Side-chain changes in a nanobody modelled against an MpsC domain-containing protein

The target was a Na+-translocating membrane potential-generating system MpsC domain-containing protein from Clostridia, possibly represented here by one domain. The site lay on helices and combined basic, acidic and hydrophobic side chains. Structures and binding effects alike were predicted from computer models, not measured.

Target sequence: MLKNKPMLEKELKRLIVRIHREVYGKGPEDVWVQINYNIATFCCSKSLTHMEEFLLSVPGGEEEVLRLRKNVAGYIKPRLLSEIEIACGVKVLRLTADLCVRTKTLFGAILFQDGFDEKPF

Starting nanobody sequence: EVQLVESGGGVVQPGGSLRLSCVASRITPDVDIDAWYRQTPGNQRDWLATIYLTGGASYADSVKGRFTVSRDNAKNTVYLQMNSLRPEDTALYYCRDDLYDYWGQGTLVTVSS

Residues were numbered sequentially along each chain, without an antibody scheme. Each trial altered the nanobody and was compared with the parent sequence, the best design up to that point.

1. Threonine 50 in CDR2 was changed to tryptophan, and aspartate 98 in CDR3 to tyrosine. Thr50 had hydrogen-bonded to target Arg18, while Asp98 had formed salt bridges with Arg18 and Arg21. Predicted binding was greatly improved, and this variant became the parent sequence. Both new rings rested against Arg18, and Tyr98 also against Arg21. Aromatic faces suit arginine's flat, charged end, which may explain the gain, although this trial could not apportion it between the changes.

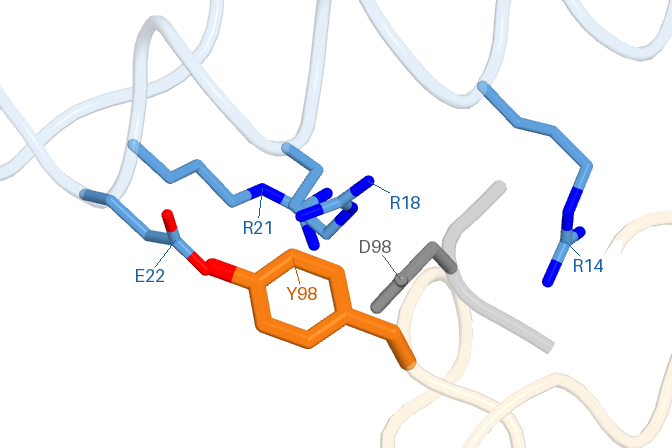
Aspartate 98 to tyrosine near target Arg14, Arg18, Arg21 and Glu22, with the old side chain gray, the new one orange and target residues blue. Dashes in these pictures mark polar contacts in a single prediction; some don't hold up in repeat predictions, and the text doesn't count them.

2. Leucine 53 in CDR2, which lay against target Met7, Lys10 and Glu11, was changed to tyrosine, and tyrosine 98, against Arg18 and Arg21, to proline. The variant was a much poorer predicted binder and was discarded. Tyr53 kept most of leucine's contacts, but Pro98 only grazed the target, and nanobody Asp32 lost its salt bridge to Arg14. Lost aromatic packing was one plausible cause.

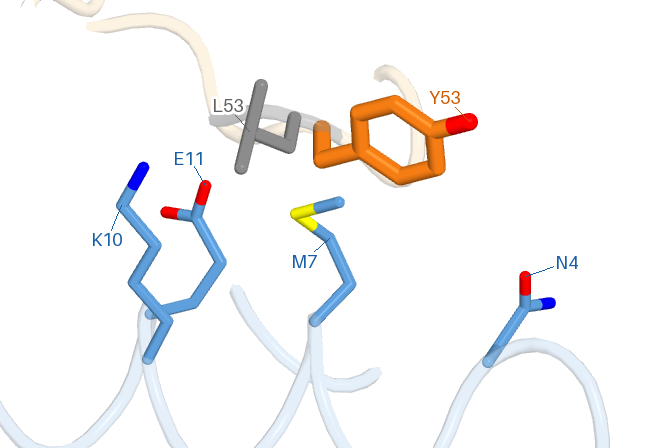
Leucine 53 to tyrosine near target Asn4, Met7, Lys10 and Glu11.

3. Tyrosine 100 in CDR3, in marginal contact with target Arg14, was changed to asparagine. Predicted affinity increased, and the change was carried forward. Asn100 made no consistent target contact. Nanobody Asp32 no longer sat close to the like-charged target Glu11, so the benefit may have been indirect.

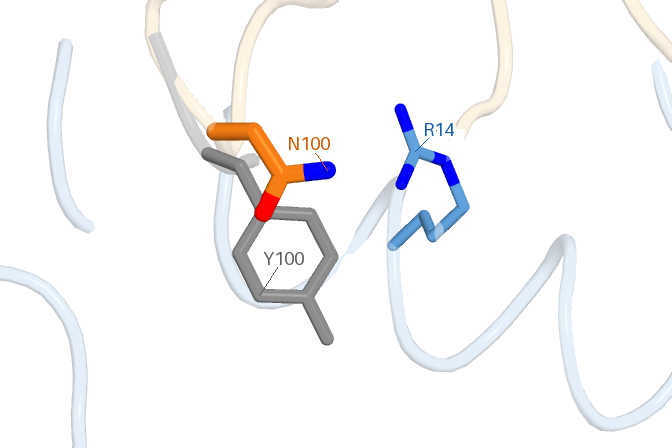
Tyrosine 100 to asparagine near target Arg14.

4. Leucine 53 was changed to glutamine, and threonine 54 to aspartate. These CDR2 residues had respectively packed against target Met7, Lys10 and Glu11 and hydrogen-bonded to the Ala87 backbone. Predicted binding was sharply reduced, and neither change was kept. No reliable bound arrangement emerged. Added polarity and charge may have been ill-suited to this partly hydrophobic patch.

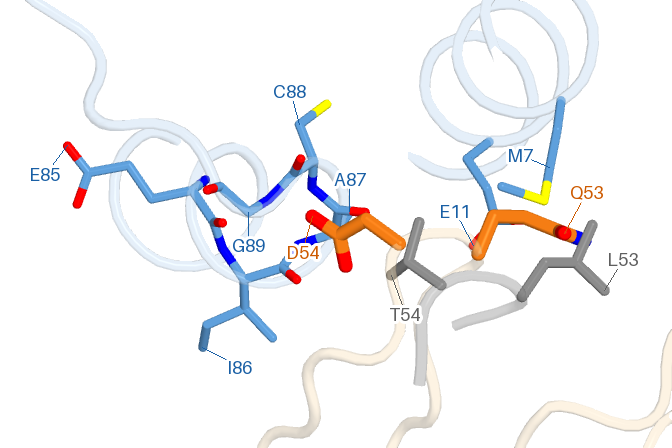
Leucine 53 to glutamine and threonine 54 to aspartate, overlaid on the parent's pose near target Met7, Glu11, Ile86 and Ala87.

5. Glycine 56 in CDR2, which just reached target Ile86, was changed to phenylalanine. Predicted affinity decreased, so glycine stayed. The ring packed against target Ile86, Cys88 and Gly89, and these added contacts did not explain the decline. The loop may have needed glycine's backbone freedom.

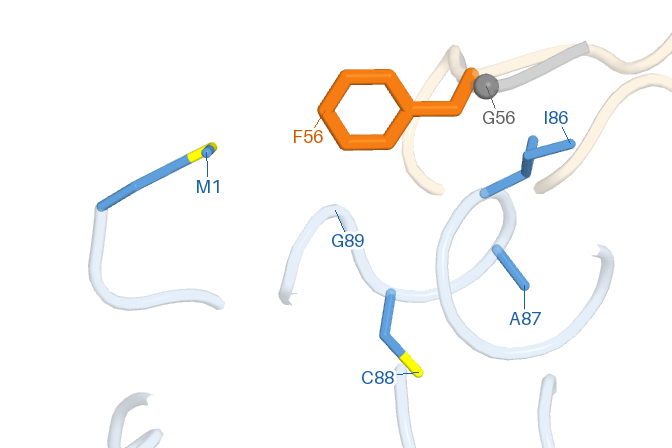
Glycine 56 to phenylalanine near target Ile86, Ala87, Cys88 and Gly89.

6. Aspartate 34 in CDR1, a salt-bridge partner of target Arg14, was changed to serine. A large fall in predicted affinity left the parent sequence in place. Ser34 scarcely reached Arg14, and nanobody Tyr52 lost its hydrogen bonds to target Arg18 and Glu83. Other nanobody residues gained contact with Arg14, but apparently could not replace the negative charge.

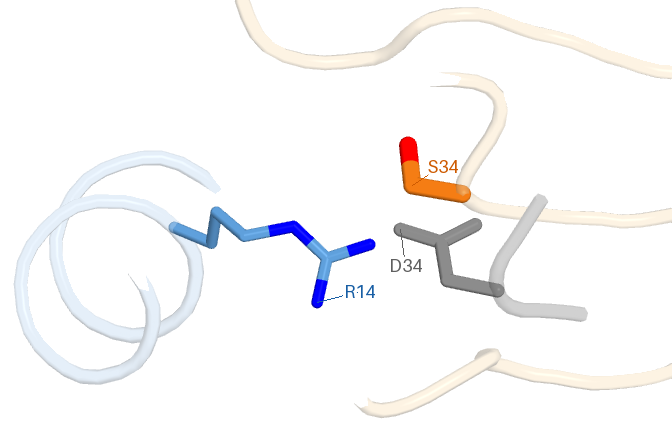
Aspartate 34 to serine near target Arg14.

7. Alanine 57 in CDR2, lightly touching target Ile86, was changed to tryptophan. This gave a far poorer predicted binder, which was set aside. Trp57 gained no real packing, while hydrogen bonds from nanobody Tyr52 to target Arg18 and from nanobody Ser58 to target Glu83 disappeared. The bulk probably disturbed its neighbours.

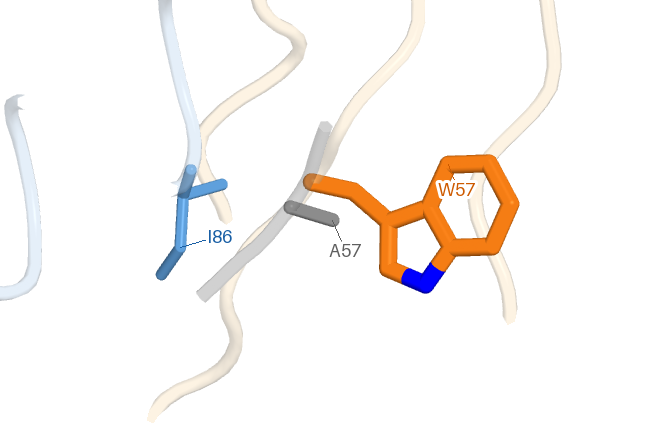
Alanine 57 to tryptophan near target Ile86.

8. Glycine 56, at the edge of target Ile86, was changed to valine, and leucine 99 in CDR3, against target Arg14 and Val17, to histidine. Predicted binding was greatly reduced, and both were dropped. Val56 packed against Ile86 and Ala87, and His99 added a hydrogen bond to the Arg14 backbone. However, the two bonds lost in trial 7 vanished again, as did the salt bridge from nanobody Asp32 to target Lys10, perhaps outweighing the gains.

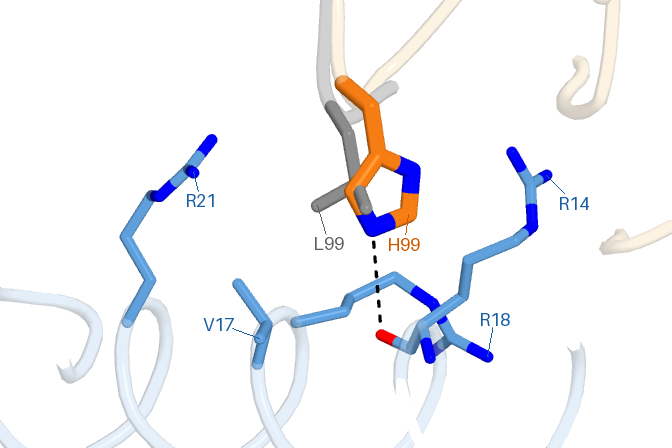
Leucine 99 to histidine near target Arg14, Val17, Arg18 and Arg21.

9. Aspartate 32 in CDR1, which formed salt bridges with target Lys10 and Arg14, was changed to glutamine. The result was a better predicted binder and became the parent sequence. Gln32 gave up both bridges but retained packing and a backbone hydrogen bond with Arg14, and gained a hydrogen bond to target Glu11. A neutral amide, able to donate and accept hydrogen bonds, probably suited these mixed charges.

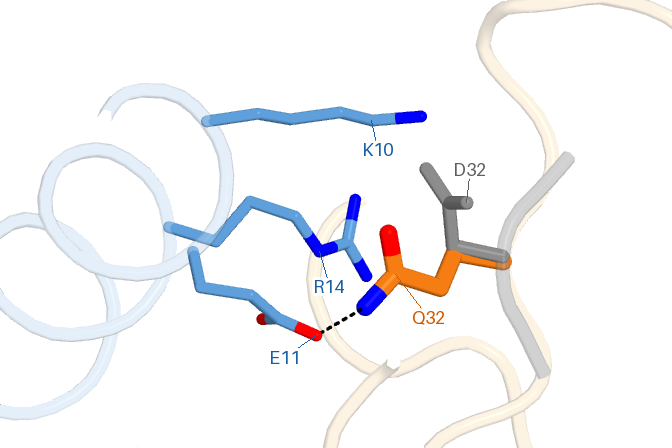
Aspartate 32 to glutamine near target Lys10, Glu11 and Arg14.

10. Glutamine 32, bonded to target Glu11 and Arg14, was changed to lysine. Predicted affinity decreased, and glutamine was retained. Lys32 still lay against Arg14 but lost both hydrogen bonds and brought positive charge close to target Lys10, a likely source of repulsion.

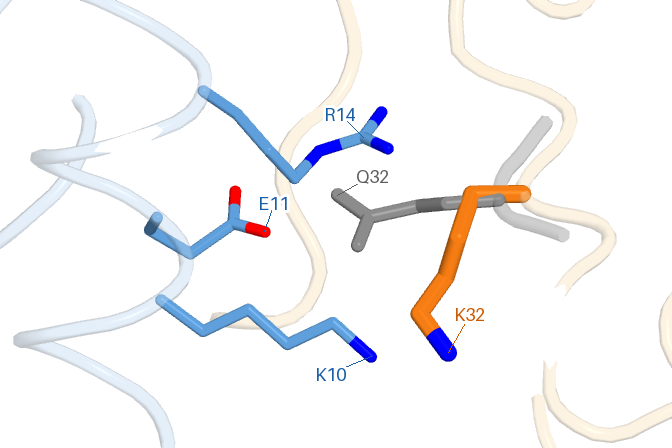
Glutamine 32 to lysine near target Lys10, Glu11 and Arg14.

11. Tyrosine 52 in CDR2 was changed to phenylalanine. It had packed against target Glu11, Ile86 and Ala87 and hydrogen-bonded to Arg18 and Glu83. Predicted binding was much reduced, so the parent sequence stood. Phe52 preserved the packing but neither bond, and nanobody Ser58 also lost its bond to Glu83. The hydroxyl therefore appeared to anchor this polar network.

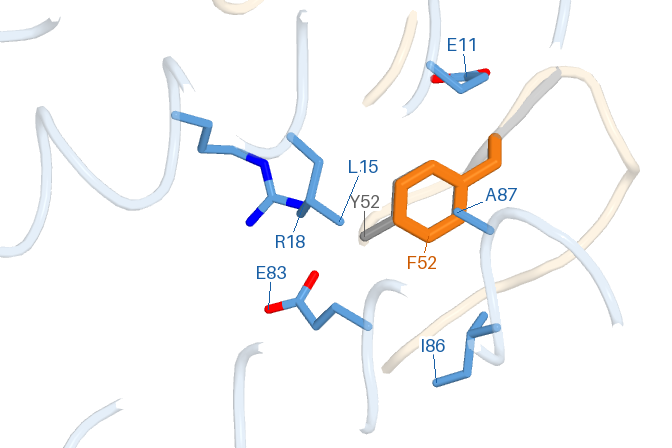
Tyrosine 52 to phenylalanine near target Glu11, Arg18, Glu83, Ile86 and Ala87.

12. Tyrosine 98, resting on target Arg18 and Arg21, was changed back to aspartate. The reversion was a poorer predicted binder and was not adopted. Asp98 formed a salt bridge with Arg18, but packing against both arginines was lost, along with the bond from nanobody Tyr52 to Arg18. This isolated a contribution from Tyr98 and suggested that a ring served better here than an opposite charge.

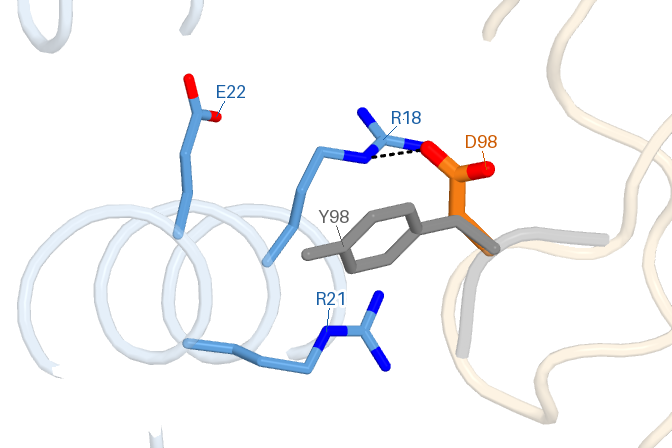
Tyrosine 98 to aspartate near target Arg18, Arg21 and Glu22.

13. Leucine 53 was changed to proline, and serine 58 to arginine. Leu53 had contacted target Met7 and bonded through its backbone to Glu11, while Ser58 had bonded to target Glu83. Predicted affinity decreased steeply, and the pair was rejected. The model could not place the nanobody with confidence. Proline lacks a backbone amide hydrogen and arginine is much longer than serine, so either could have disrupted CDR2.

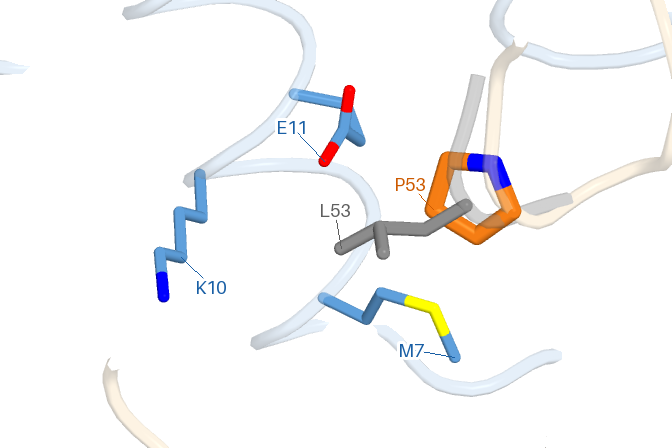
Leucine 53 to proline near target Met7, Lys10 and Glu11.

14. Threonine 54, hydrogen-bonded to the backbone of target Ala87, was changed to histidine. Predicted binding was reduced, and threonine remained. His54 only brushed target Met7 and Ala87, suggesting that the larger ring could not reproduce the short hydroxyl's bonding geometry.

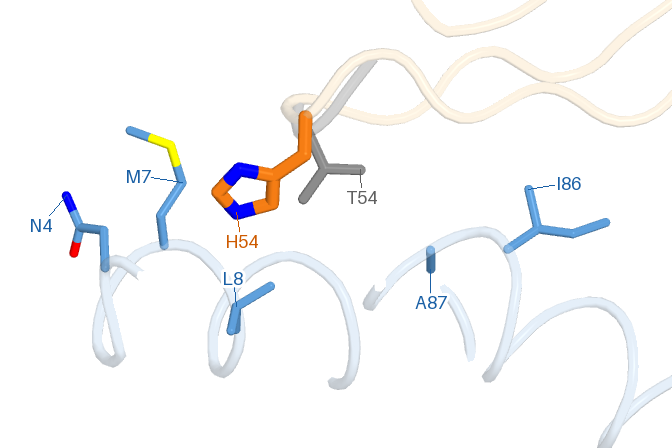
Threonine 54 to histidine near target Met7, Leu8, Ile86 and Ala87.

15. Glutamine 32, bonded to target Glu11 and Arg14, was changed to histidine, and leucine 99, against Arg14 and Val17, to aspartate. The variant was a markedly poorer predicted binder and went no further. His32 bonded to target Lys10 instead. Asp99 lost the Val17 contact and formed a salt bridge with Arg14, while nanobody Asp97 lost its own. The new charge may merely have displaced an existing one at the cost of hydrophobic packing.

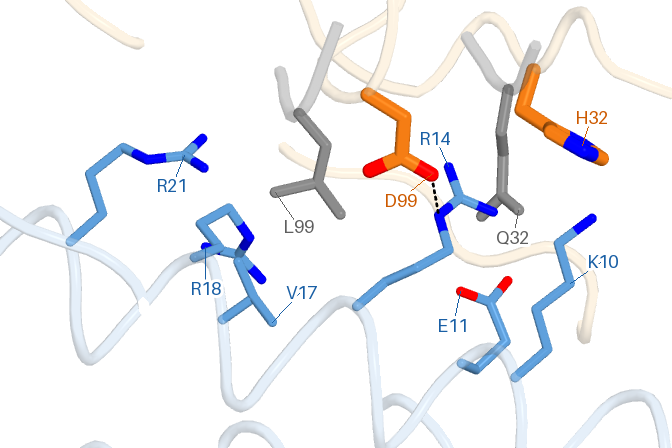
Glutamine 32 to histidine and leucine 99 to aspartate near target Lys10, Glu11, Arg14 and Val17.

16. Aspartate 34, paired with target Arg14, was changed to leucine, and threonine 54, bonded to the target Ala87 backbone, to tyrosine. Predicted affinity fell greatly, and the parent sequence was kept. No dependable binding mode was obtained. Both changes removed polar groups whose separate replacement had already proved costly.

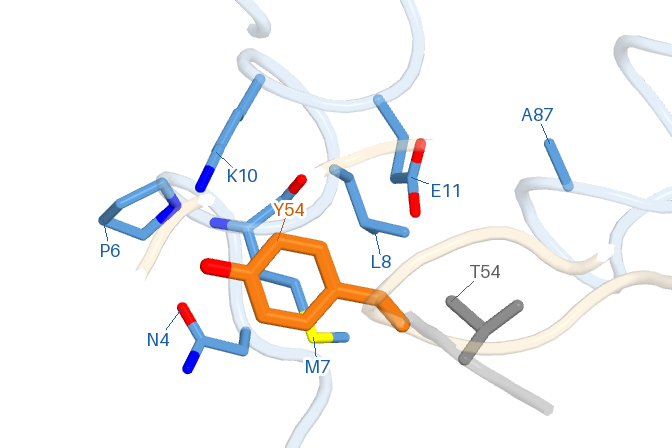
Threonine 54 to tyrosine, overlaid on the parent's pose near target Met7, Leu8, Glu11 and Ala87.

17. Tyrosine 98 and leucine 99 were each changed to isoleucine. They had covered target Arg18 and Arg21, and Arg14 and Val17, respectively. Predicted binding was reduced, and neither was carried forward. Ile99 preserved leucine's packing, whereas Ile98 packed only against Arg18 and met Arg21 through a backbone hydrogen bond. Loss of the broad ring was a likely contributor.

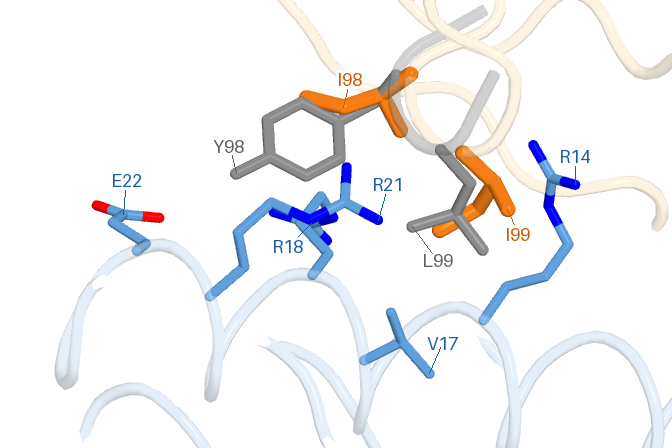
Tyrosine 98 and leucine 99 to isoleucine near target Arg14, Val17, Arg18 and Arg21.

18. Tyrosine 52, bridging target Arg18 and Glu83, was changed to arginine. A much poorer predicted binder resulted, and tyrosine was kept. Arg52 maintained the packing and formed a salt bridge with Glu83, but sat near the like-charged Arg18, and nanobody Ser58 lost its bond to Glu83. As in trial 11, the position seemed to need a group compatible with both charges.

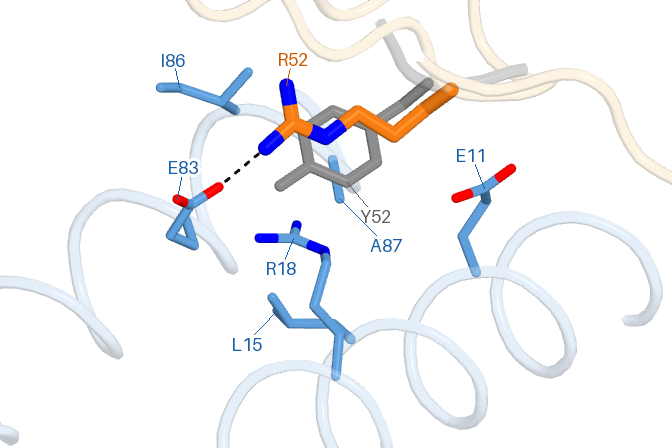
Tyrosine 52 to arginine near target Glu11, Arg18, Glu83, Ile86 and Ala87.

19. Aspartate 97 in CDR3, salt-bridged to target Arg14, was changed to asparagine, and leucine 99, against Arg14 and Val17, to glycine. Predicted affinity decreased substantially, and the variant was discarded. Neither new residue maintained contact with the target, so lost charge pairing and lost packing may both have mattered.

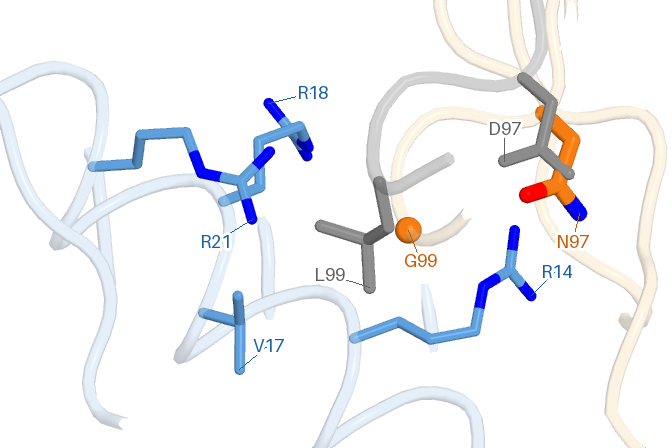
Aspartate 97 to asparagine and leucine 99 to glycine near target Arg14, Val17, Arg18 and Arg21.

The best design came from trial 9 and differed from the start at Gln32, Trp50, Tyr98 and Asn100. It was a far better predicted binder than the starting nanobody, with a confidently modelled interface.

Final sequence: EVQLVESGGGVVQPGGSLRLSCVASRITPDVQIDAWYRQTPGNQRDWLAWIYLTGGASYADSVKGRFTVSRDNAKNTVYLQMNSLRPEDTALYYCRDYLNDYWGQGTLVTVSS

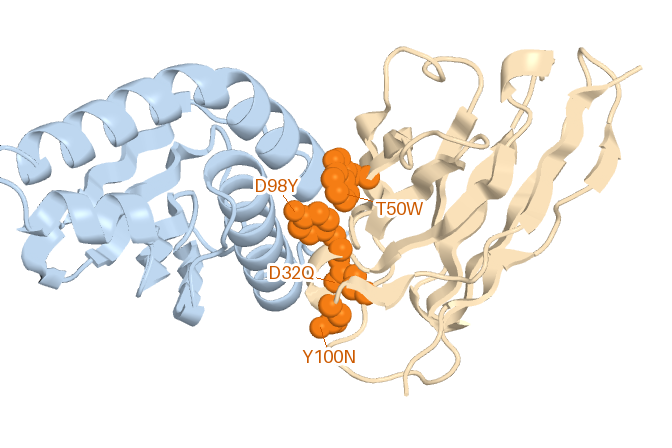
The final complex, with the target pale blue, the nanobody pale orange and side chains differing from the start shown as orange spheres.

Overall, the predictions favored a different treatment for each part of the site. Target Arg14 was best met by nanobody Asp34 and Asp97, with Leu99 reaching across to target Val17. Target Arg18 and Arg21 favored the aromatic face of nanobody Tyr98, accompanied by Trp50, which was never tested alone. Where opposite target charges adjoined, neutral hydrogen-bonding groups did best: nanobody Gln32 by Lys10 and Glu11, and Tyr52 between Arg18 and Glu83. The rest of CDR2 favored hydrophobic Leu53 against target Met7, and the small hydroxyl residues Thr54 and Ser58 against the Ala87 backbone and Glu83, although Leu53 and Ser58 were only replaced alongside other changes. Nanobody position 100 needed no target contact. The predictions argued against bulk at nanobody positions 54, 56 and 57, positive charge at 32 or 52, and extra contacts gained at the expense of the hydrogen bonds around Tyr52.